The target is the flavin reductase (DIM6/NTAB) family NADH-FMN oxidoreductase RutF from Microbacteriaceae.

Target sequence: MREQFKAAMRQWHTGICLVTSAGNGGRPIGLVCTSFTSLSLDPVLVSWAVDHASSSIDAWRAAGSYALHVLPPSERPLDHPLVAAFAQRGGDKFRGLDFALNHHGDPVFPGLATRFDCVLHERITVGDHDLMIGRPTAITHPPQNRAS

Starting minibinder: RIEVESREQFVRMSEADQRRFLDQNGLDYDQVMLILRAGQPEGAVSKESFDALLEKIRAKRAAQ

In silico complex, binder last:
């Protein structure tokens, strides 16, 4: 069933999200995910899922908030320094990165992408993942040409 | 030590060897595969994405 399931899921095309958080208030955490989805309009909710195998799982479980950066499509995502940084195994992925803090105290990369700044609404353990249900308190967009 | 020169070589490797190659280069297999397959038809590893990966690996080695 696992191999059949994985093969079938390859038909579902996803974008790339960069998810970041202050976790438990210590070293910032972040990872790439493709599980981002809208969940509800009343209230407005989004979700993503963190694998229990993540080296940062305990910090994600302690997080009261997080930020989701919905990256634009790219033929070469790893040319982006932030994508490359979060592809690395272990270590302090934020070392040498230029990030800001949002109003929840979470690390964010302003101007990078459409971003959802979320408080954690509910965390549900489901199989080998935790579903991280968030309520956006701010949504920002990168600059766009809106002049007429 | 596994050396990879092209996408074609990489996709023919077993998952165990793919993991070993990426691990030897300090990369998280699961994160890299999500990145390489995102937005691709049939979940293929794109040539452009893989070329960018090799460029990063080579640049890191040259800086050591």
């Amino acid at each position: 069933m696992r191999e059949q399931f994985k093969a079938a899921m390859r038909q579902w095309h996803t974008g790339i999200c960069l998810v970041t958080s202050a976790g438990n208030g210590g070293r910032p955490i972040g990872l790439v995910c493709t599980s981002f989805t809208s969940l509800s309009l009343d209230p407005v909710l989004v979700s993503w899922a963190v694998d229990h195998a993540s080296s940062s799982i305990d910090a994600w479980r302690a997080a009261g908030s997080y930020a989701l950066h919905v990256l634009p499509p790219s033929e070469r995502p790893l040319d982006h320094p932030l994508v490359a940084a979060f592809a690395q195994r272990g270590g302090d992925k934020f070392r040498g990165l230029d990030f800001a803090l949002n109003h929840h105290g979470d690390p964010v990369f302003p101007g990078l992408a459409t971003r959802f700044d979320c408080v954690l609404h509910e965390r549900i353990t489901v199989g080998d993942h935790d579903l991280m249900i968030g309520r956006p308190t701010a949504i920002t967009h990168p600059p766009q040409n809106r002049a007429s | 030590r596994i050396e990879v020169e092209s996408r074609e070589q990489f996709v023919r490797m077993s998952e165990a060897d793919q993991r070993r190659f990426l691990d030897q280069n300090g990369l998280d297999y699961d994160q890299v595969m999500l990145i390489l397959r995102a937005g691709q038809p049939e979940g293929a590893v794109s040539k452009e994405s893989f070329d960018a990966l090799l460029e990063k690996i080579r640049a890191k080695r040259a800086a050591q």

None of these binders was made or assayed, and all structures and binding effects are predictions.

The first variant made Q31F/A52P in the binder. Q31, in helix 3, lay against target V32 and hydrogen-bonded to its backbone, while A52, in helix 4, rested on target R76. The variant was predicted to bind worse than the starting sequence, which remained the working design. No reliable complex emerged, but phenylalanine cannot make the side-chain hydrogen bond, and proline may have disrupted helix 4.

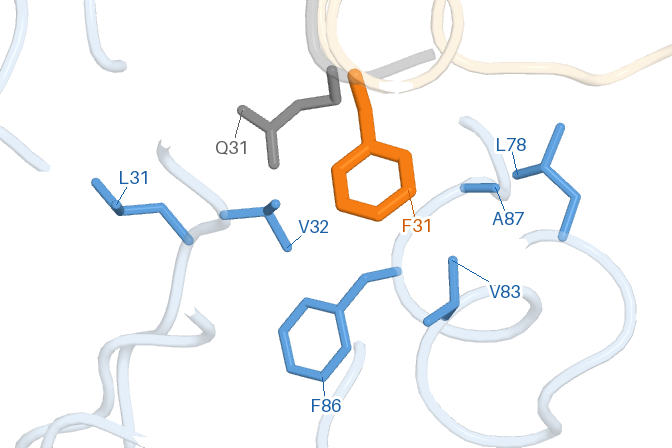
Q31F near target V32, F86 and A87, with the old side chain gray, the new one orange and target residues blue. Each close-up shows one of several predicted models, with close polar atoms joined by dashes; the text goes by what most predictions agree on, which may be fewer bonds.

L36G/G43W changed a helix 3 leucine that grazed target L78 and a loop glycine that grazed target R10. The pair was computed to be strongly unfavorable, and the binder's placement was uncertain. Glycine may have destabilized the helix, or tryptophan may have crowded the loop.

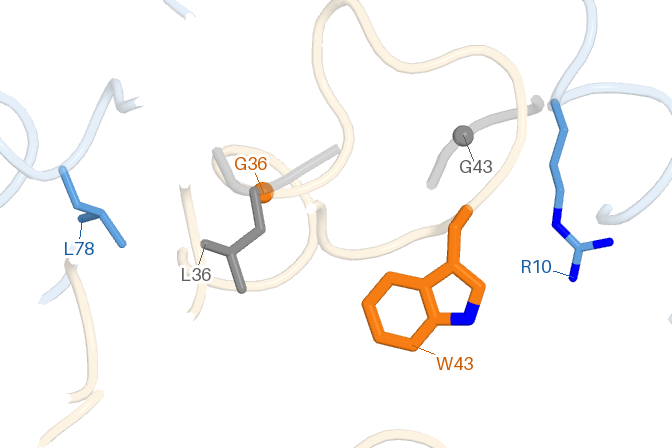
L36G and G43W with target L78 and R10.

Q31E/G43N altered the glutamine bonded to the backbone of target V32 and the glycine beside target R10. This was expected to hurt. There was no dependable model to inspect, though glutamate lacks the amide with which glutamine can donate a hydrogen bond to a backbone carbonyl.

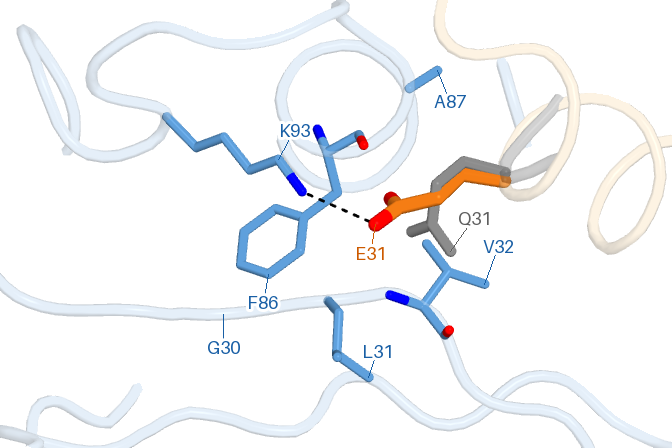
Q31E near target L31, V32 and K93.

V32Y/R37E changed helix 3, where binder V32 just reached target A87 and R37 sat near the like-charged target R10. Predicted binding was weaker. Y32 packed on target L78 and A87, and E37 formed a salt bridge with target R10, but the backbone hydrogen bonds of binder D23 and G26 to target R89 disappeared, as did the contact of binder L27 with target A87. The local gains probably did not pay for loosening that stretch.

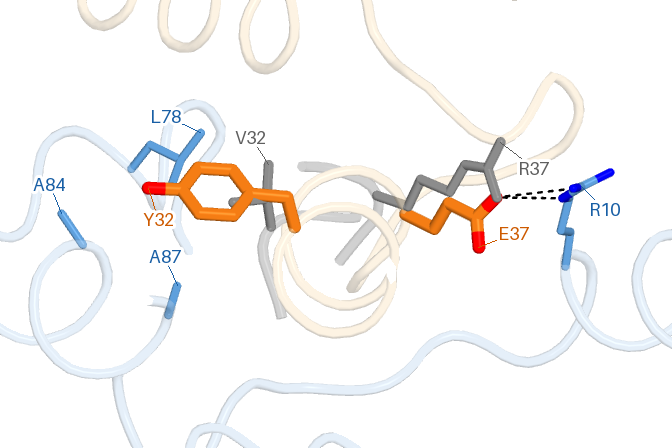
V32Y and R37E with target R10, L78 and A87.

In G39K/L53F, the loop glycine had shared a backbone hydrogen bond with target T14, and the helix 4 leucine had leaned on target L78. The variant was predicted to bind much worse and could not be placed with confidence. Both mutations added bulk, perhaps where there was little room.

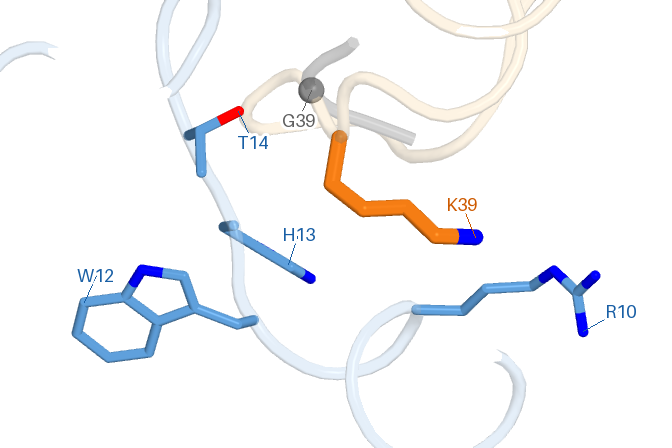
G39K near target H13 and T14.

E48R/L53R put arginines into helix 4. E48 had touched target E75 and R76, sharing the former's negative charge, and L53 had covered target L78. The pair was expected to hurt badly, and no clear binding mode was found. Any relief of repulsion from target E75 may have been outweighed by positive charge near target R76 or against the nonpolar target L78.

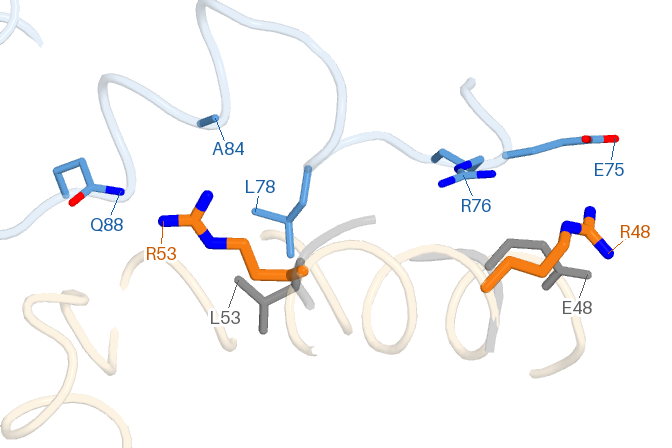
E48R and L53R with target E75, R76 and L78.

L34Q/E55Y replaced a helix 3 leucine lying on target T34 and a helix 4 glutamate that formed a salt bridge with target R76, close to target D79. The computed effect was unfavorable. The resulting structure was too uncertain to read, but loss of the salt bridge was a plausible cost.

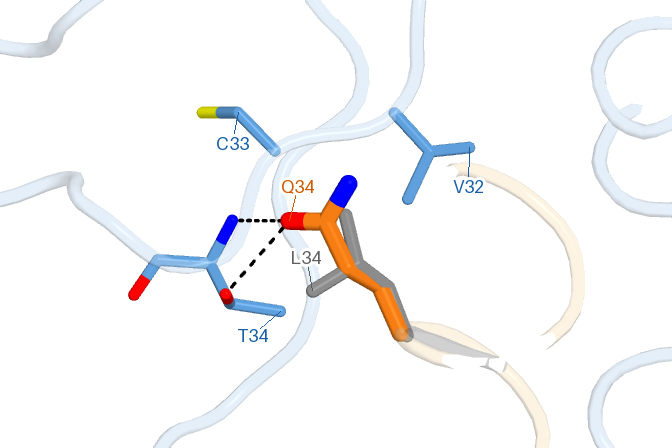
L34Q near target V32 and T34.

L36A/S46D/A52S changed light contacts with target L78 and E75, from L36 and the loop residue S46 respectively, along with the packing of A52 on target R76. It was predicted to bind more weakly, again without a trustworthy complex. The aspartate may have been repelled by target E75, and serine supports a helix less well than alanine.

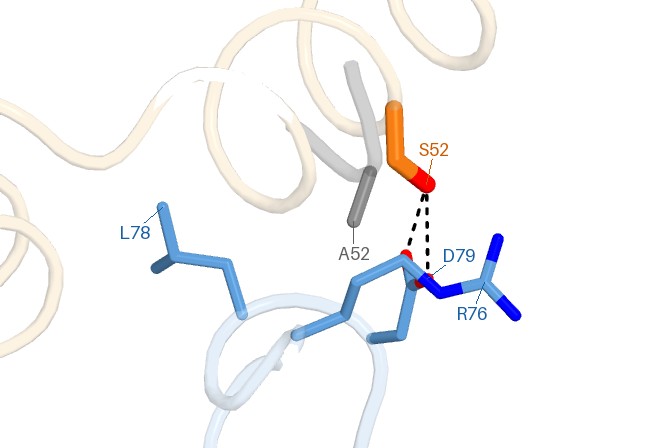
A52S near target R76, L78 and D79.

G43D/E55F substituted the glycine skirting target R10 and the glutamate paired with target R76. The mutations were expected to hurt, and the binder's position was unresolved. An acid near target R10 might look attractive, but here it came at the price of both a salt bridge and the glycine's conformational freedom.

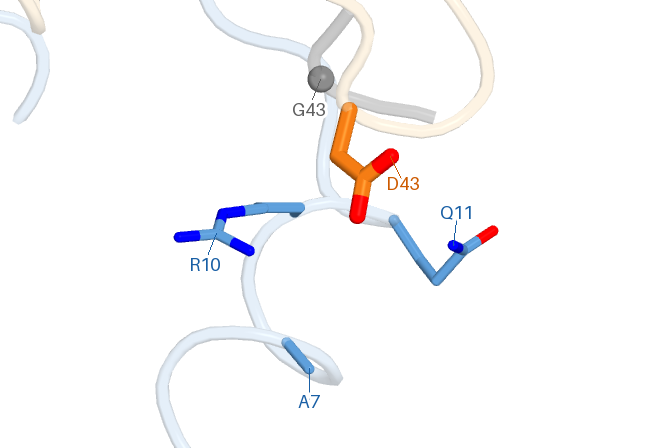
G43D near target R10 and Q11.

L27W/Q31M changed the loop leucine resting on target A87 and the glutamine that packed on and hydrogen-bonded to target V32. This variant was predicted to bind better and became the working design. W27 spread across target L78, A84, A87 and Q88, while M31 lay on target V32 and A87. Binder I35 traded target A87 for target I16, and binder K56 settled onto target L78 and A84. Fuller coverage of this largely nonpolar surface probably outweighed the lost hydrogen bond, though the two mutations' shares could not be separated.

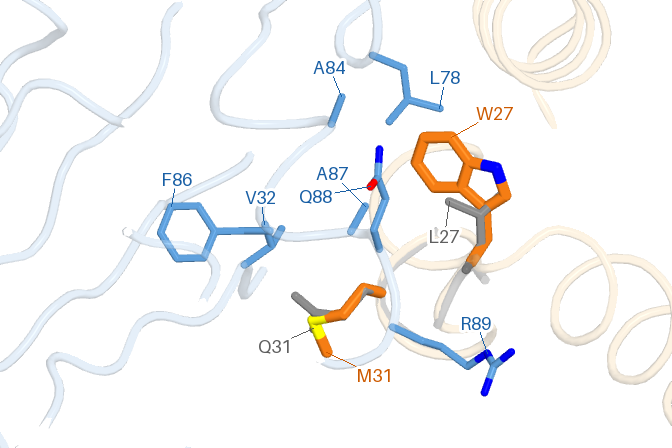
L27W and Q31M with target V32, L78, A84, A87 and Q88.

M31D/G43Q replaced the methionine on target V32 and A87, and the glycine, which in the working design now shared a backbone hydrogen bond with target R10. The result was computed to be highly unfavorable. D31 gained a salt bridge with target K93 but left target V32, and Q43 made no lasting contact. The new charge pair seemed a poor exchange for nonpolar packing and a backbone bond.

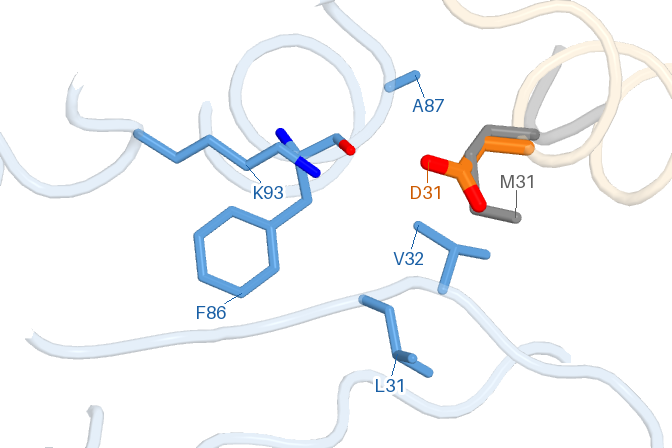
M31D near target V32, A87 and K93.

S49A/K56I changed helix 4, where S49 hydrogen-bonded to the backbone of target E75 and K56 lay across target L78 and A84. Predicted binding was essentially unchanged, and the working design stayed as it was. A49 bonded to target E75 through its own backbone, suggesting that the hydroxyl was dispensable. I56 only brushed the lysine's former partners, and binder W27 lost contact with target A84.

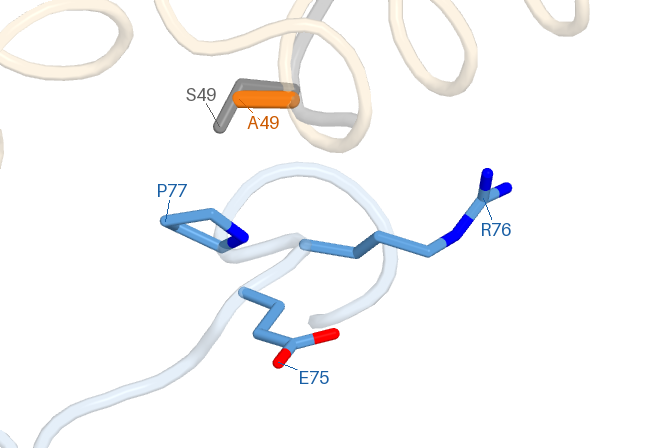
S49A near target E75, R76 and P77.

E42G/E48A/S49A removed a loop glutamate that grazed target R10, Q11 and H13, the glutamate against target E75 and R76, and the serine bonded to target E75. The variant was predicted to bind more tightly, and all three mutations were carried forward. G42 remained peripheral, A48 packed on target E75 without opposing its charge, and A49 made the backbone bond. Relief of repulsion was the likeliest reason, since S49A had already appeared in a neutral variant, but a contribution from E42G could not be excluded.

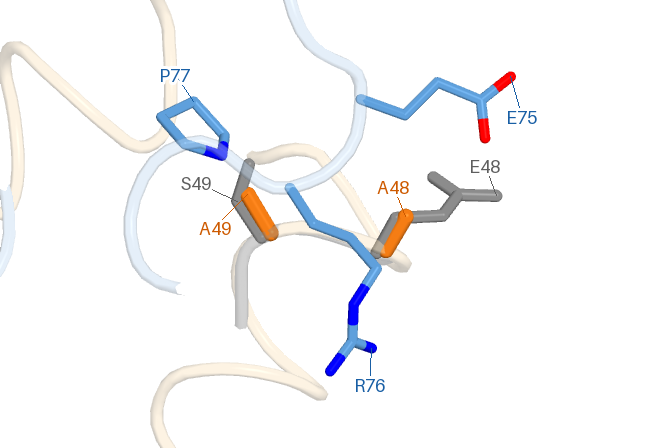
E48A and S49A with target E75, R76 and P77.

D28E/G43L altered loop residues whose backbones bonded to target A87 and R10, respectively. Much weaker binding was predicted. E28 kept its bond and added packing on target A87 and R89, whereas L43 lost its bond and scarcely reached target R10. That made the glycine's replacement the more likely cause.

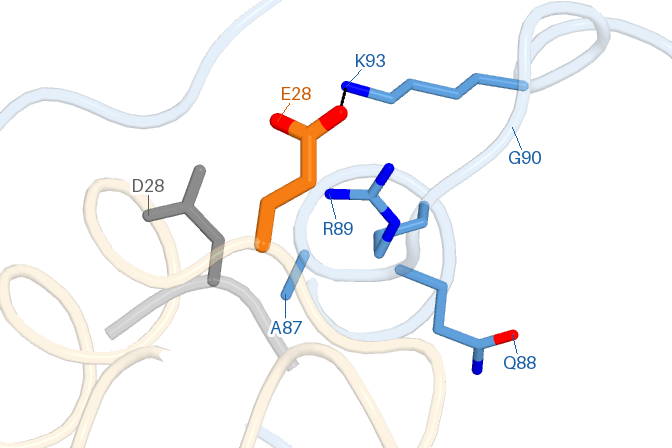
D28E near target A87, Q88 and R89.

P41R/E55W exchanged a loop proline at the edge of target H13 and the glutamate paired with target R76. These mutations were expected to hurt severely. R41 gained nothing, W55 found no stable partner, and the salt bridge between binder D23 and target R89 also vanished. Losing both charge pairs probably mattered, and the loop may have missed the proline's rigidity.

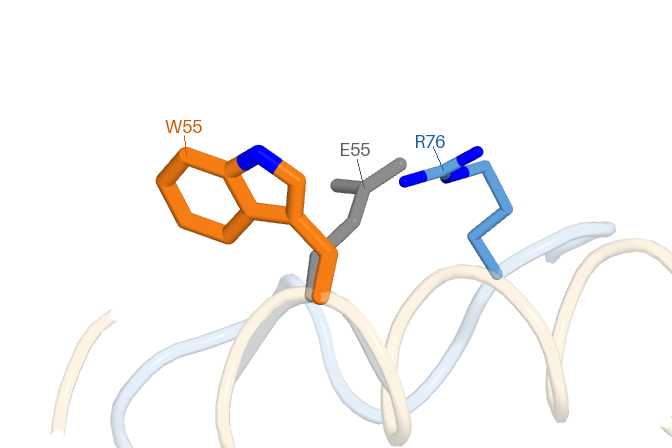
E55W beside target R76.

G42D/G43N/A48D changed the glycine skimming target R10, Q11 and H13, the glycine bonded to target R10, and the alanine on target E75. The variant was computed to be unfavorable. D42 stayed marginal, N43 packed on target R10 without the backbone bond, and D48 again set an acid against target E75. Renewed repulsion would fit the earlier gain that accompanied E48A, although the loop changes could also have been responsible.

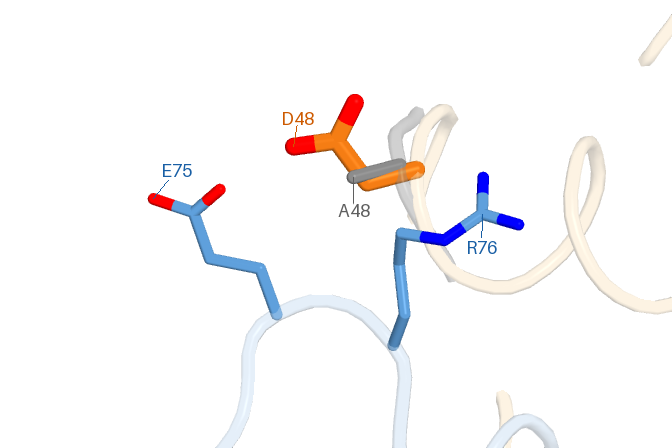
A48D with target E75 and R76.

L34G/K56L replaced the leucine on target T34 and the lysine on target L78 and A84. Binding was predicted to be better, and this became the working design. L56 packed on target L78, G34 all but lost contact with target T34, and binder M31 reached target L31, although binder D30 came near the like-charged target D51. Leucine may have fitted target L78 better than lysine or the β-branched isoleucine, and the smaller residue at 34 may have let helix 3 settle closer. Neither mutation was examined alone.

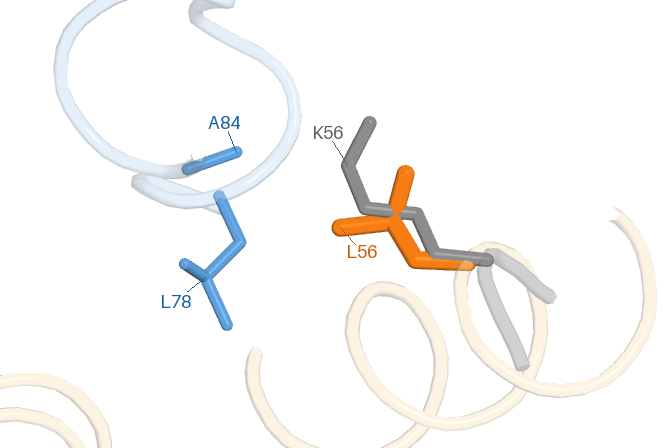
K56L with target L78 and A84.

G42N/G43Y substituted the adjacent loop glycines, the first lightly touching target R10, Q11 and H13 and the second bonded to target R10. The pair was predicted to bind far more weakly. Yet N42 kept the light contacts, and Y43 retained the backbone bond while packing on target R10, so the contacts did not explain the result. The loop may need a backbone shape that glycine adopts most easily, which would fit every substitution tried at 43.

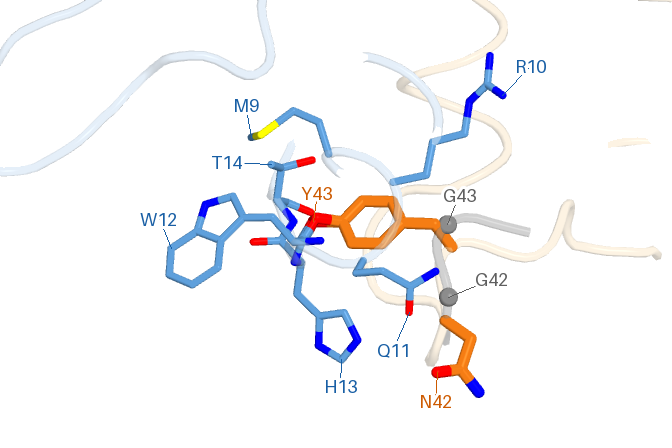
G42N and G43Y near target R10, Q11 and H13.

E55V/L56F changed the helix 4 neighbors that paired with target R76 and packed on target L78. The computed effect was very unfavorable, and no credible complex was obtained. As in every other replacement of E55, the salt bridge was forfeited, and phenylalanine may also have been too large at 56.

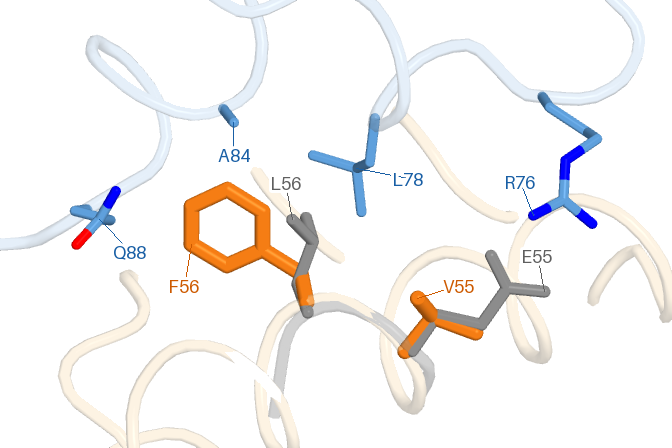
E55V and L56F with target R76, L78 and A84.

The best design overall carried L27W/Q31M/L34G/E42G/E48A/S49A/K56L. It had a confidently modelled interface and was predicted to bind far better than the starting minibinder.

Final sequence: RIEVESREQFVRMSEADQRRFLDQNGWDYDMVMGILRAGQPGGAVSKAAFDALLELIRAKRAAQ

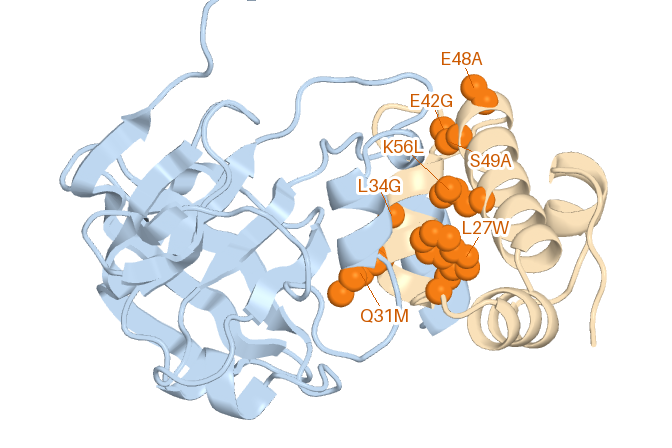
The final complex, with the target pale blue, the binder pale orange and side chains that differ from the start as orange spheres.

The predictions favored a binder that covered the target's nonpolar surface with well-fitted hydrophobic side chains. Binder W27 spanned target L78, A84, A87 and Q88, and the flexible M31 lay on target L31, V32 and A87. Binder I35, never mutated, contacted target I16, V32, P77, L78 and V83, while leucines at 53 and 56 covered target L78. Variants with an acid at 31, arginine at 53, or phenylalanine at any of 31, 53 and 56 were all predicted to bind worse.

Around that core, the predictions favored keeping backbone hydrogen bonds from binder D23 and G26 to target R89, D28 to target A87, G39 to target T14, Q40 to target H13, G43 to target R10 and A49 to target E75. Small residues suited binder positions 48, 49 and 52, glutamate suited 55 opposite target R76, and glycine was accepted at 34 and 42. The changes to avoid were replacing G43 or E55, placing an acid against target E75, and gaining a salt bridge at the expense of packing or backbone bonds. Because every variant combined mutations, these single-position preferences remain inferences, best supported at 43 and 55, where several different replacements all accompanied weaker predicted binding.